The target was hypoxanthine phosphoribosyltransferase from Bacteroidota.

Target sequence: MKKLVTAHDLTFEPFISSSDIAEKITELGKKITEKYKGKRPLFLGILNGSFVFIADLVRACDLECEIAFIRLSSYKGVKSTGKIETIYGFEINLENRHVIVVEDIVDSGRTLNYFMETLTEKKPASVELASLLLKPDALQFPIKIDYLGFEISDKFVVGYGLDYDGLCRNLKGIYQLKETP

Starting minibinder: MERLREAAEEAKRRGKNPMVLYDTGSDEIILFLSKSNSPESFVAHPKDLELRIFKKSELDEAVEALRRF

Computed backbone of the complex, before any changes:
């Protein structure tokens, strides 16, 4: 039996279980650990939804690392809702850092593409991209995802950090929009 | 939210490494808690990293989590 979730006017059905997510993250964590051994990578999470994924991913990596977050609205020509505010945290310097950018989902890739293109201006030592989800049919920019969780359809998804109007973010798995007849 | 900042500053002085976020859409307080300290960045080790999420109504609990880790 599928367990549906309702948020406002929308209904969502289970799509990717928490156990499938955990298994994939273990796999990605092993790959990152092998490549970044001794390098102290900086995991740079893109607000708002990546914090669940980045927390689990870092815990799956057997290495010392740093975590920081950035809102893309702080970049020239990029707009974001800005729904997550930093109450206490650190300003980061990307220069000479081994940076792993962390996204929850890549769909069109427009905002992320601008960010990745301008990131080299900060002179990092290296840059790779991890994304839990990719909508390959929606992708409009040449984004290389070095650590990918799952390819999914164009359907709207929530859970595991992904929200709908601030709701559903805490769901342990990923749910997809169930269209009404 | 000044209480959260104050508690985080106290934790930093105790040699801990907190990061405190607030989600205005869900009214949630999000804590990344690491027992490893770094003056310039949030340093995480697999065994030292904890993620805690509290509702805004649970402010007292969030402050206590910052004070006790």
């Amino acid at each position: 039996m599928k367990k549906l979730v309702t948020a406002h006017d929308l209904t969502f059905e289970p799509f990717i279980s928490s156990s499938d997510i955990a298994e994939k993250i273990t796999e990605l964590g092993k790959k990152i650990t092998e490549k970044y051994k001794g390098k102290r990578p900086l995991f740079l999470g893109i607000l708002n939804g990546s914090f669940v994924f980045i927390a689990d991913l870092v815990r799956a990596c057997d290495l010392e690392c740093e975590i920081a977050f950035i809102r893309l609205s702080s970049y020239k020509g990029v707009k974001s809702t800005g729904k997550i505010e930093t109450i206490y945290g650190f300003e980061i310097n990307l220069e000479n850092r081994h940076v792993i950018v962390v996204e929850d989902i890549v769909d069109s890739g427009r905002t992320l593409n601008y960010f990745m293109e301008t990131l080299t201006e900060k002179k990092p030592a290296s840059v790779e991209l991890a994304s839990l989800l990719l909508k390959p049919d929606a992708l409009q920019f040449p984004i290389k995802i070095d650590y990918l969780g799952f390819e999914i359809s164009d359907k709207f998804v929530v859970g595991y950090g992904l929200d709908y109007d601030g709701l559903c973010r805490n769901l342990k798995g990923i749910y997809q929009l169930k269209e009404t007849p | 939210m000044e209480r959260l900042r104050e508690a985080a500053e106290e934790a930093k002085r105790r040699g801990k490494n907190p990061m405190v976020l607030y989600d205005t859409g869900s009214d949630e307080i999000i804590l990344f808690l690491s027992k490893s300290n770094s003056p310039e960045s949030f340093v995480a080790h697999p065994k030292d990293l904890e993620l805690r999420i509290f509702k805004k109504s649970e402010l007292d609990e969030a402050v206590e989590a910052l004070r006790r880790f």

All structures and binding changes here were computed from modelled interfaces rather than measured.

The first trial, L49R+L51R, gave weaker predicted binding than the starting design. Binder Leu49 had rested against target Val58 and Arg59, and its strand neighbour Leu51 against target Ala55. The variant could not be placed reliably, so its contacts are unknown. Two positive charges probably suited this largely nonpolar helix face poorly, especially beside the target's own arginine.

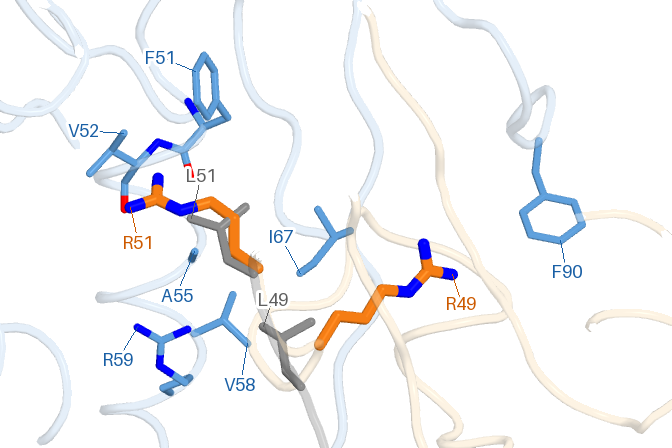
L49R+L51R overlaid on the earlier pose near target Ala55, Val58 and Arg59, with old side chains gray, new ones orange and target residues blue. These views use one predicted model apiece and draw its polar contacts as dashes; the discussion ignores those that don't recur across predictions.

L21M+I30K was also predicted to be damaging. In the starting design, binder Leu21 packed against target Phe69, Ile84 and Thr86, while binder Ile30 met target Phe51. No dependable binding mode emerged after the swaps. Putting a charged lysine on a hydrophobic patch was a plausible cost, but the more flexible methionine may have contributed too.

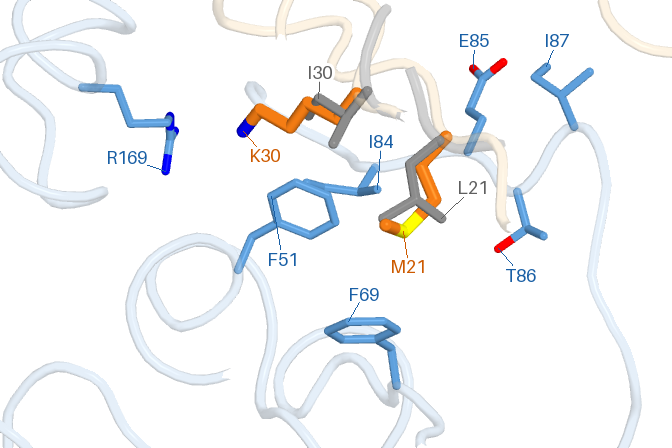
L21M+I30K with target Phe51, Phe69, Ile84 and Thr86.

With F32I, predicted binding was weaker. The binder's Phe32 ring, on its second strand, had spanned target Phe51, Ile54, Ala55 and Phe69. The variant's placement was uncertain, but the result suggested that being hydrophobic was not enough here, and that the ring's size and shape mattered.

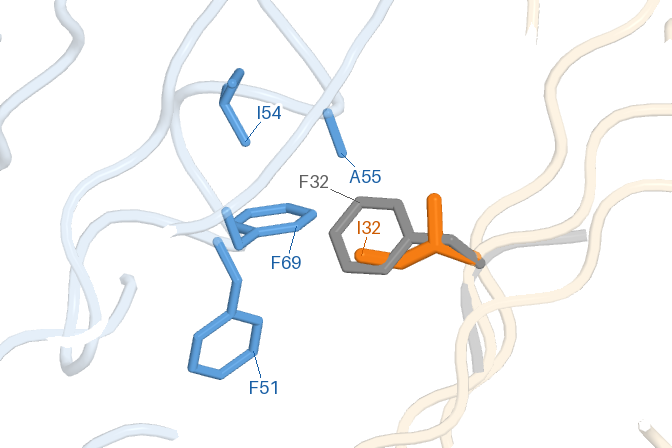
F32I among target Phe51, Ile54, Ala55 and Phe69.

S41P+V43S, a pair of loop swaps, produced a predicted loss. Binder Ser41 had hydrogen-bonded to target Glu66, and binder Val43 had leaned on target Glu64 and Glu66. With no trustworthy new pose, the cause stayed open: proline may have constrained the loop awkwardly, or serine may have given up useful packing at position 43.

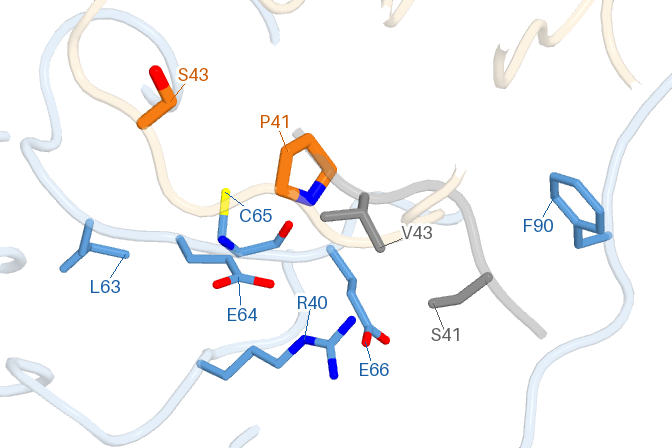
S41P+V43S superimposed on the earlier pose, beside target Glu64, Cys65 and Glu66.

V20Y was predicted to be severely damaging. Val20, on the binder's first strand, had made backbone hydrogen bonds with target Ile87 and Tyr88 and packed against both. The tyrosine variant had no well-defined position on the target. Its ring was perhaps too bulky to let the two strands pair closely.

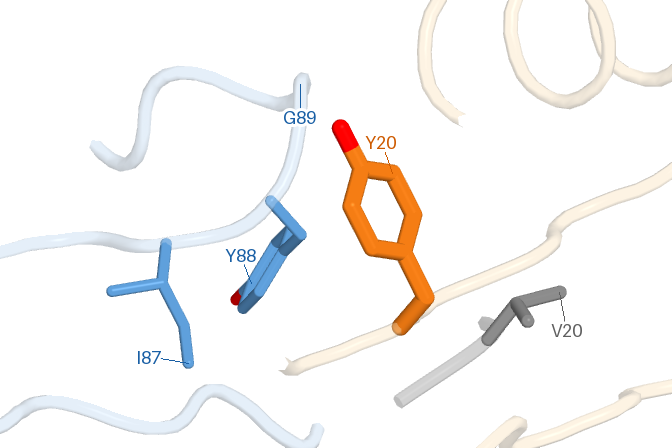
V20Y next to target Ile87, Tyr88 and Gly89.

D23W weakened predicted binding, leaving the starting design as the current lead. Binder Asp23 had touched target Ile84 and formed a salt bridge with target Arg169. Tryptophan packed against target Lys83 and Ile84 but gave up the charge pair, and binder Leu21 lost its own contact with that isoleucine. The added surface apparently did not compensate, even with binder Glu28 now touching target Arg169.

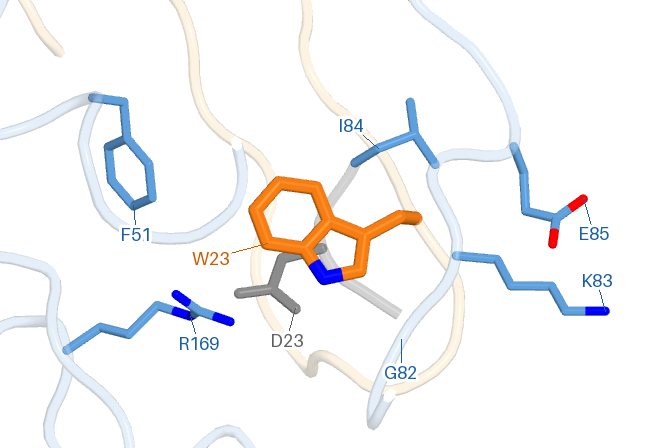
D23W with target Lys83, Ile84 and Arg169.

P46S brought a predicted gain and became the current lead. Serine in this binder loop lay against target Arg59 just as proline had, while binder Ala44 stopped packing against target Ile67. Those contacts did not explain the gain, though removing proline's backbone restriction may have eased the loop's fit.

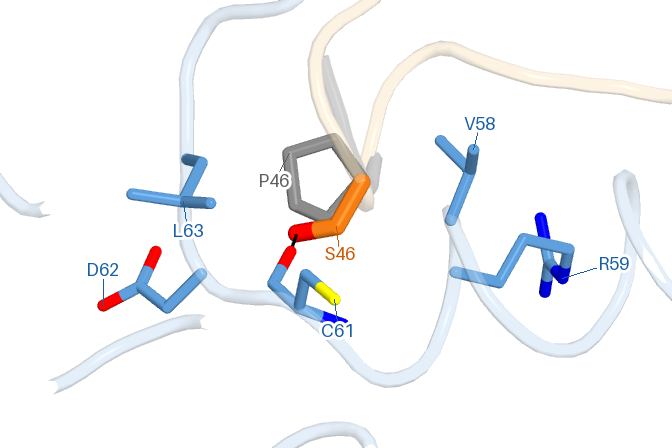
P46S near target Val58, Arg59 and Asp62.

Adding I30L to that lead gave a predicted loss. Leucine still reached target Phe51, but binder Phe32 no longer contacted target Ile54 or Ala55. Farther away, binder Lys12 shifted from target Phe90 to Tyr88. Isoleucine branches closer to the backbone than leucine and favours strands, so it may have helped hold the neighbouring ring in place.

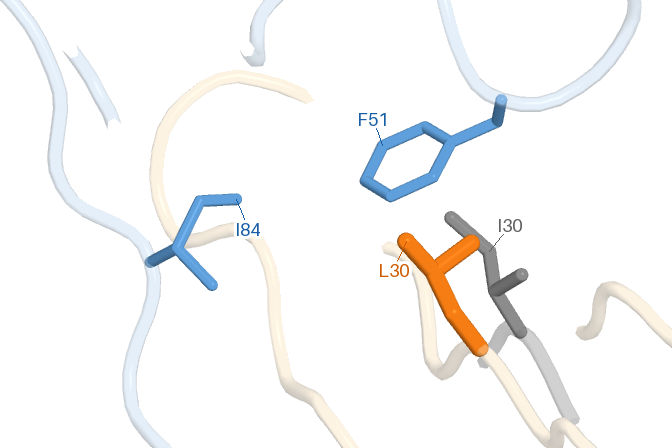
I30L beside target Phe51 and Ile84.

P18A was predicted to be advantageous, and it joined P46S in the current lead. Binder Pro18 had packed against target Tyr88, whereas alanine only grazed target Tyr88 and Phe90. Elsewhere, binder Arg5 gained packing with target Ile87 and Tyr88, and binder Met19 took over from Lys12 in contacting target Phe90. The smaller residue may have helped by letting its neighbours settle.

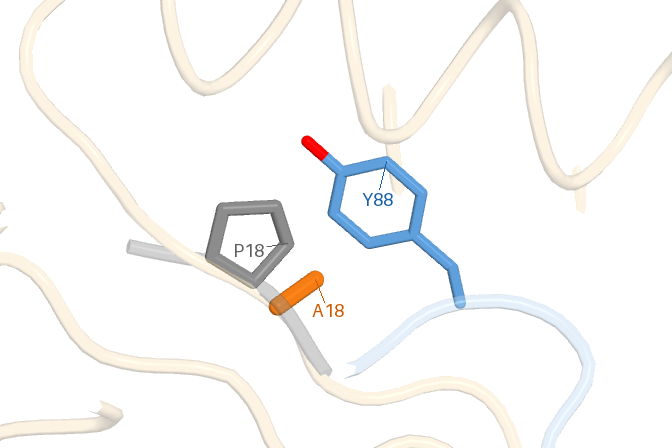
P18A next to target Tyr88.

Predicted binding was much weaker with F42Y. Binder Phe42 had packed against target Ile67 and Phe90 and shared a backbone hydrogen bond with that isoleucine. Tyrosine kept target Phe90 and hydrogen-bonded to the backbone of target Glu91, but lost both links to Ile67. The hydroxyl seemingly drew the residue out of its seat, and new hydrogen bonds from binder Ser46 to target Cys61 and Leu63 did not rescue the design.

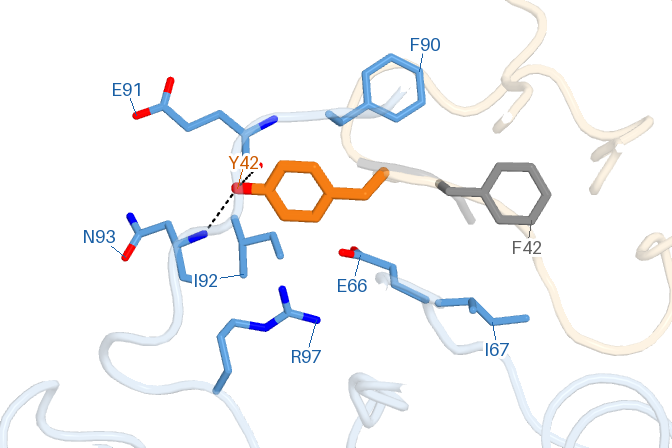
F42Y with target Ile67, Phe90 and Glu91.

K12R was predicted to be tolerated, with no real change, and was not carried forward. Lys12, on the binder's first helix, had only brushed target Tyr88. Arginine hydrogen-bonded to that tyrosine, but binder Arg5 stopped packing against it, so the two effects may have cancelled.

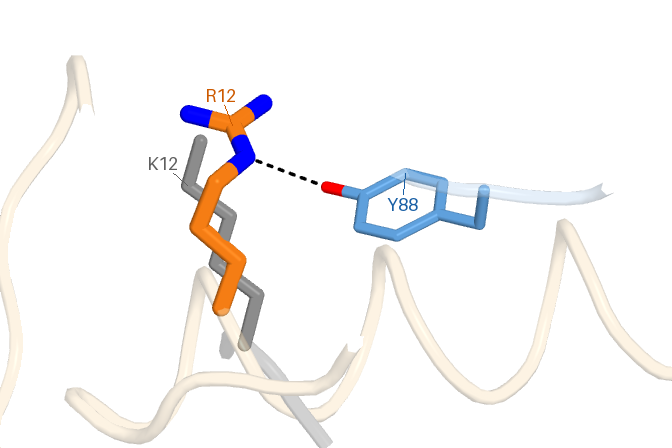
K12R beside target Tyr88.

N17S+S41A made predicted binding stronger, and both swaps entered the current lead. Binder position 17 went from a faint contact with target Phe90 to no consistent contact. Binder Ala41 still lay against target Glu66, without serine's hydrogen bond. Some packing elsewhere also disappeared, so the contacts offered no clear explanation, and neither swap could be credited alone.

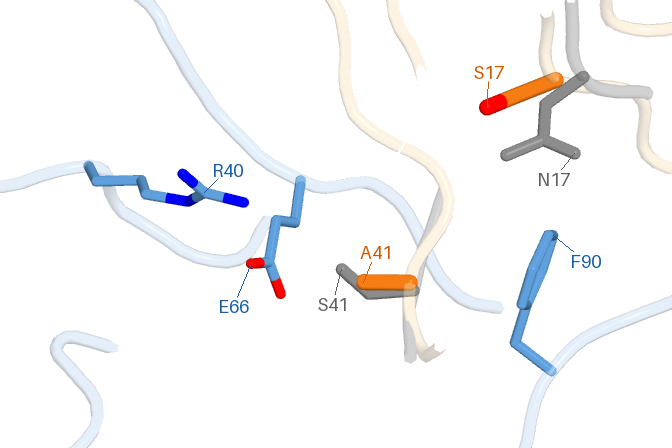
N17S+S41A with target Arg40, Glu66 and Phe90.

T24E+H45K left predicted binding about the same, so the lead stood. Binder Glu24 kept the backbone pairing with target Lys83 and packed against it, but lost threonine's additional hydrogen bond and brought a negative charge near target Glu85. Binder Lys45 touched target Glu64 as histidine had. Packing regained elsewhere, including binder Ser26 on target Gly166, may have offset any cost.

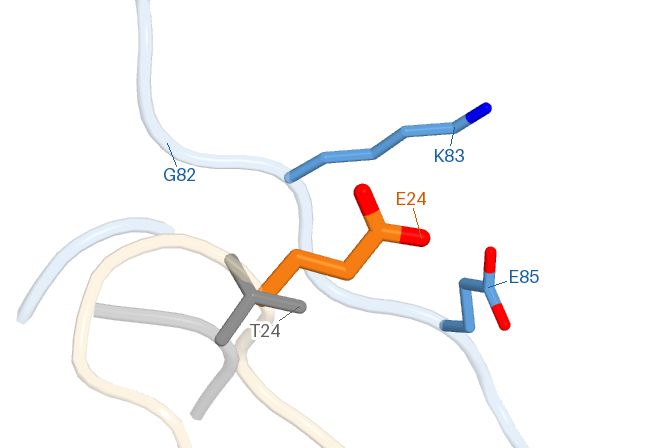
T24E near target Gly82, Lys83 and Glu85.

E28M was neutral in the prediction and was not kept. Binder Glu28 had no persistent partner on the target, while methionine reached target Arg169. Contact between two flexible side chains was presumably worth little.

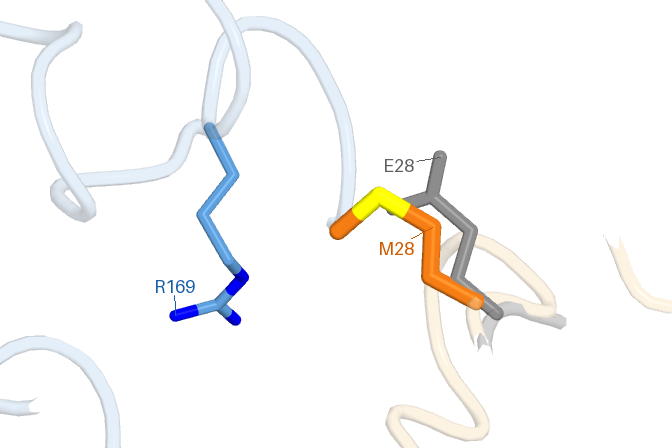
E28M next to target Arg169.

R5H+F42A caused a large predicted loss. Binder Arg5 had packed against target Ile87 and hydrogen-bonded to its backbone, whereas the shorter histidine met target Tyr88 instead. Binder Ala42 retained target Phe90 but lost the packing and backbone bond with target Ile67. That echoed F42Y and pointed to position 42, although this trial could not separate the swaps.

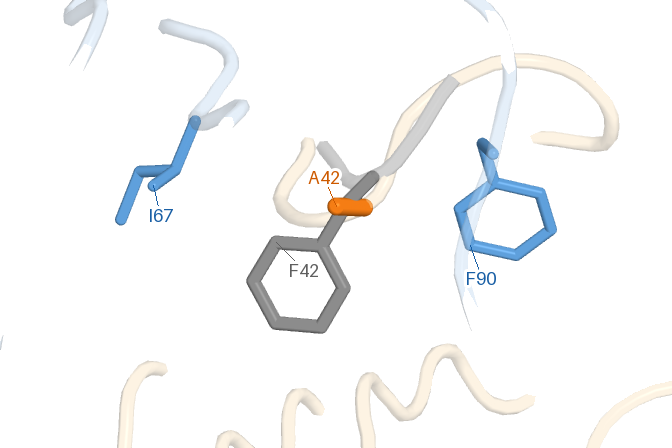
F42A with target Ile67 and Phe90.

For H45S+L49I, predicted binding was far weaker. Binder His45 had rested on target Glu64, while serine only skimmed target Leu63 and Glu64. Binder Leu49 had reached target Ala55, Val58, Arg59 and Ile67, of which isoleucine kept just Val58 and Arg59. Thinner packing at either position, or both, could have been responsible.

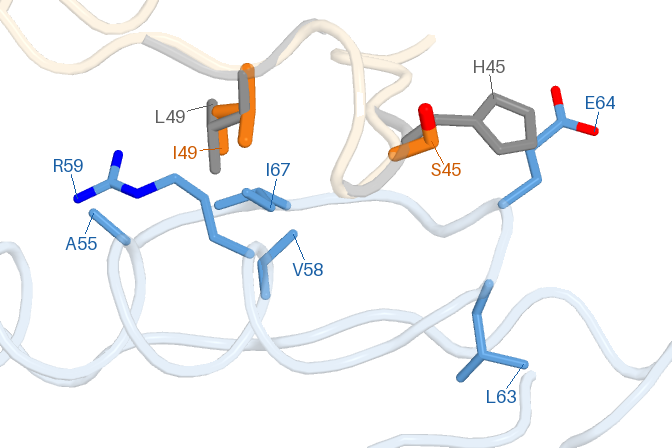
H45S+L49I among target Ala55, Val58, Arg59, Glu64 and Ile67.

The best design overall carried N17S+P18A+S41A+P46S, and its predicted binding was far stronger than the starting design's, with a confidently modelled interface.

Final sequence: MERLREAAEEAKRRGKSAMVLYDTGSDEIILFLSKSNSPEAFVAHSKDLELRIFKKSELDEAVEALRRF

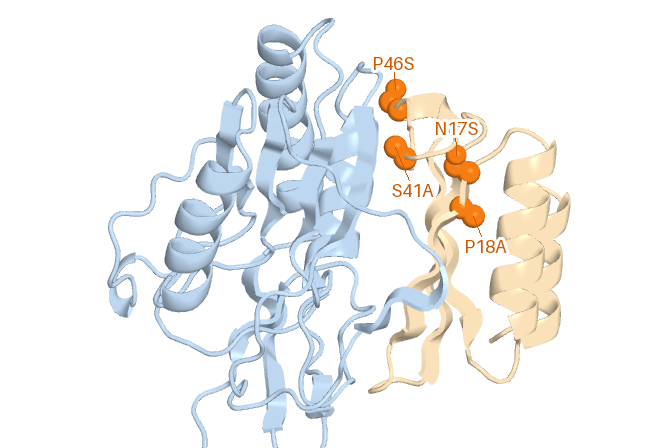
The whole final complex, with the target pale blue, the binder pale orange and the N17S+P18A+S41A+P46S side chains as orange spheres.

For this target, the predictions favoured backbone pairing around a closely fitted hydrophobic centre. Binder Val20, Tyr22 and Thr24 paired with the target's Lys83 to Tyr88 stretch, and binder Phe42 and Ala44 with target Ile67 and Cys65. Single swaps supported a compact valine at binder position 20, isoleucine at 30, phenylalanines at 32 and 42, and an aspartate at 23 facing target Arg169. Paired swaps gave less direct support for keeping binder Arg5 and the leucines at 21, 49 and 51.

The predicted gains came from small residues around that centre: alanine and serine in place of the binder's prolines at 18 and 46, and Ser17 together with Ala41. The predictions argued against positive charges on the hydrophobic face, extra bulk at binder position 20, and even conservative-looking swaps that loosened contact with target Ala55 or cost binder Phe42 its hold on target Ile67.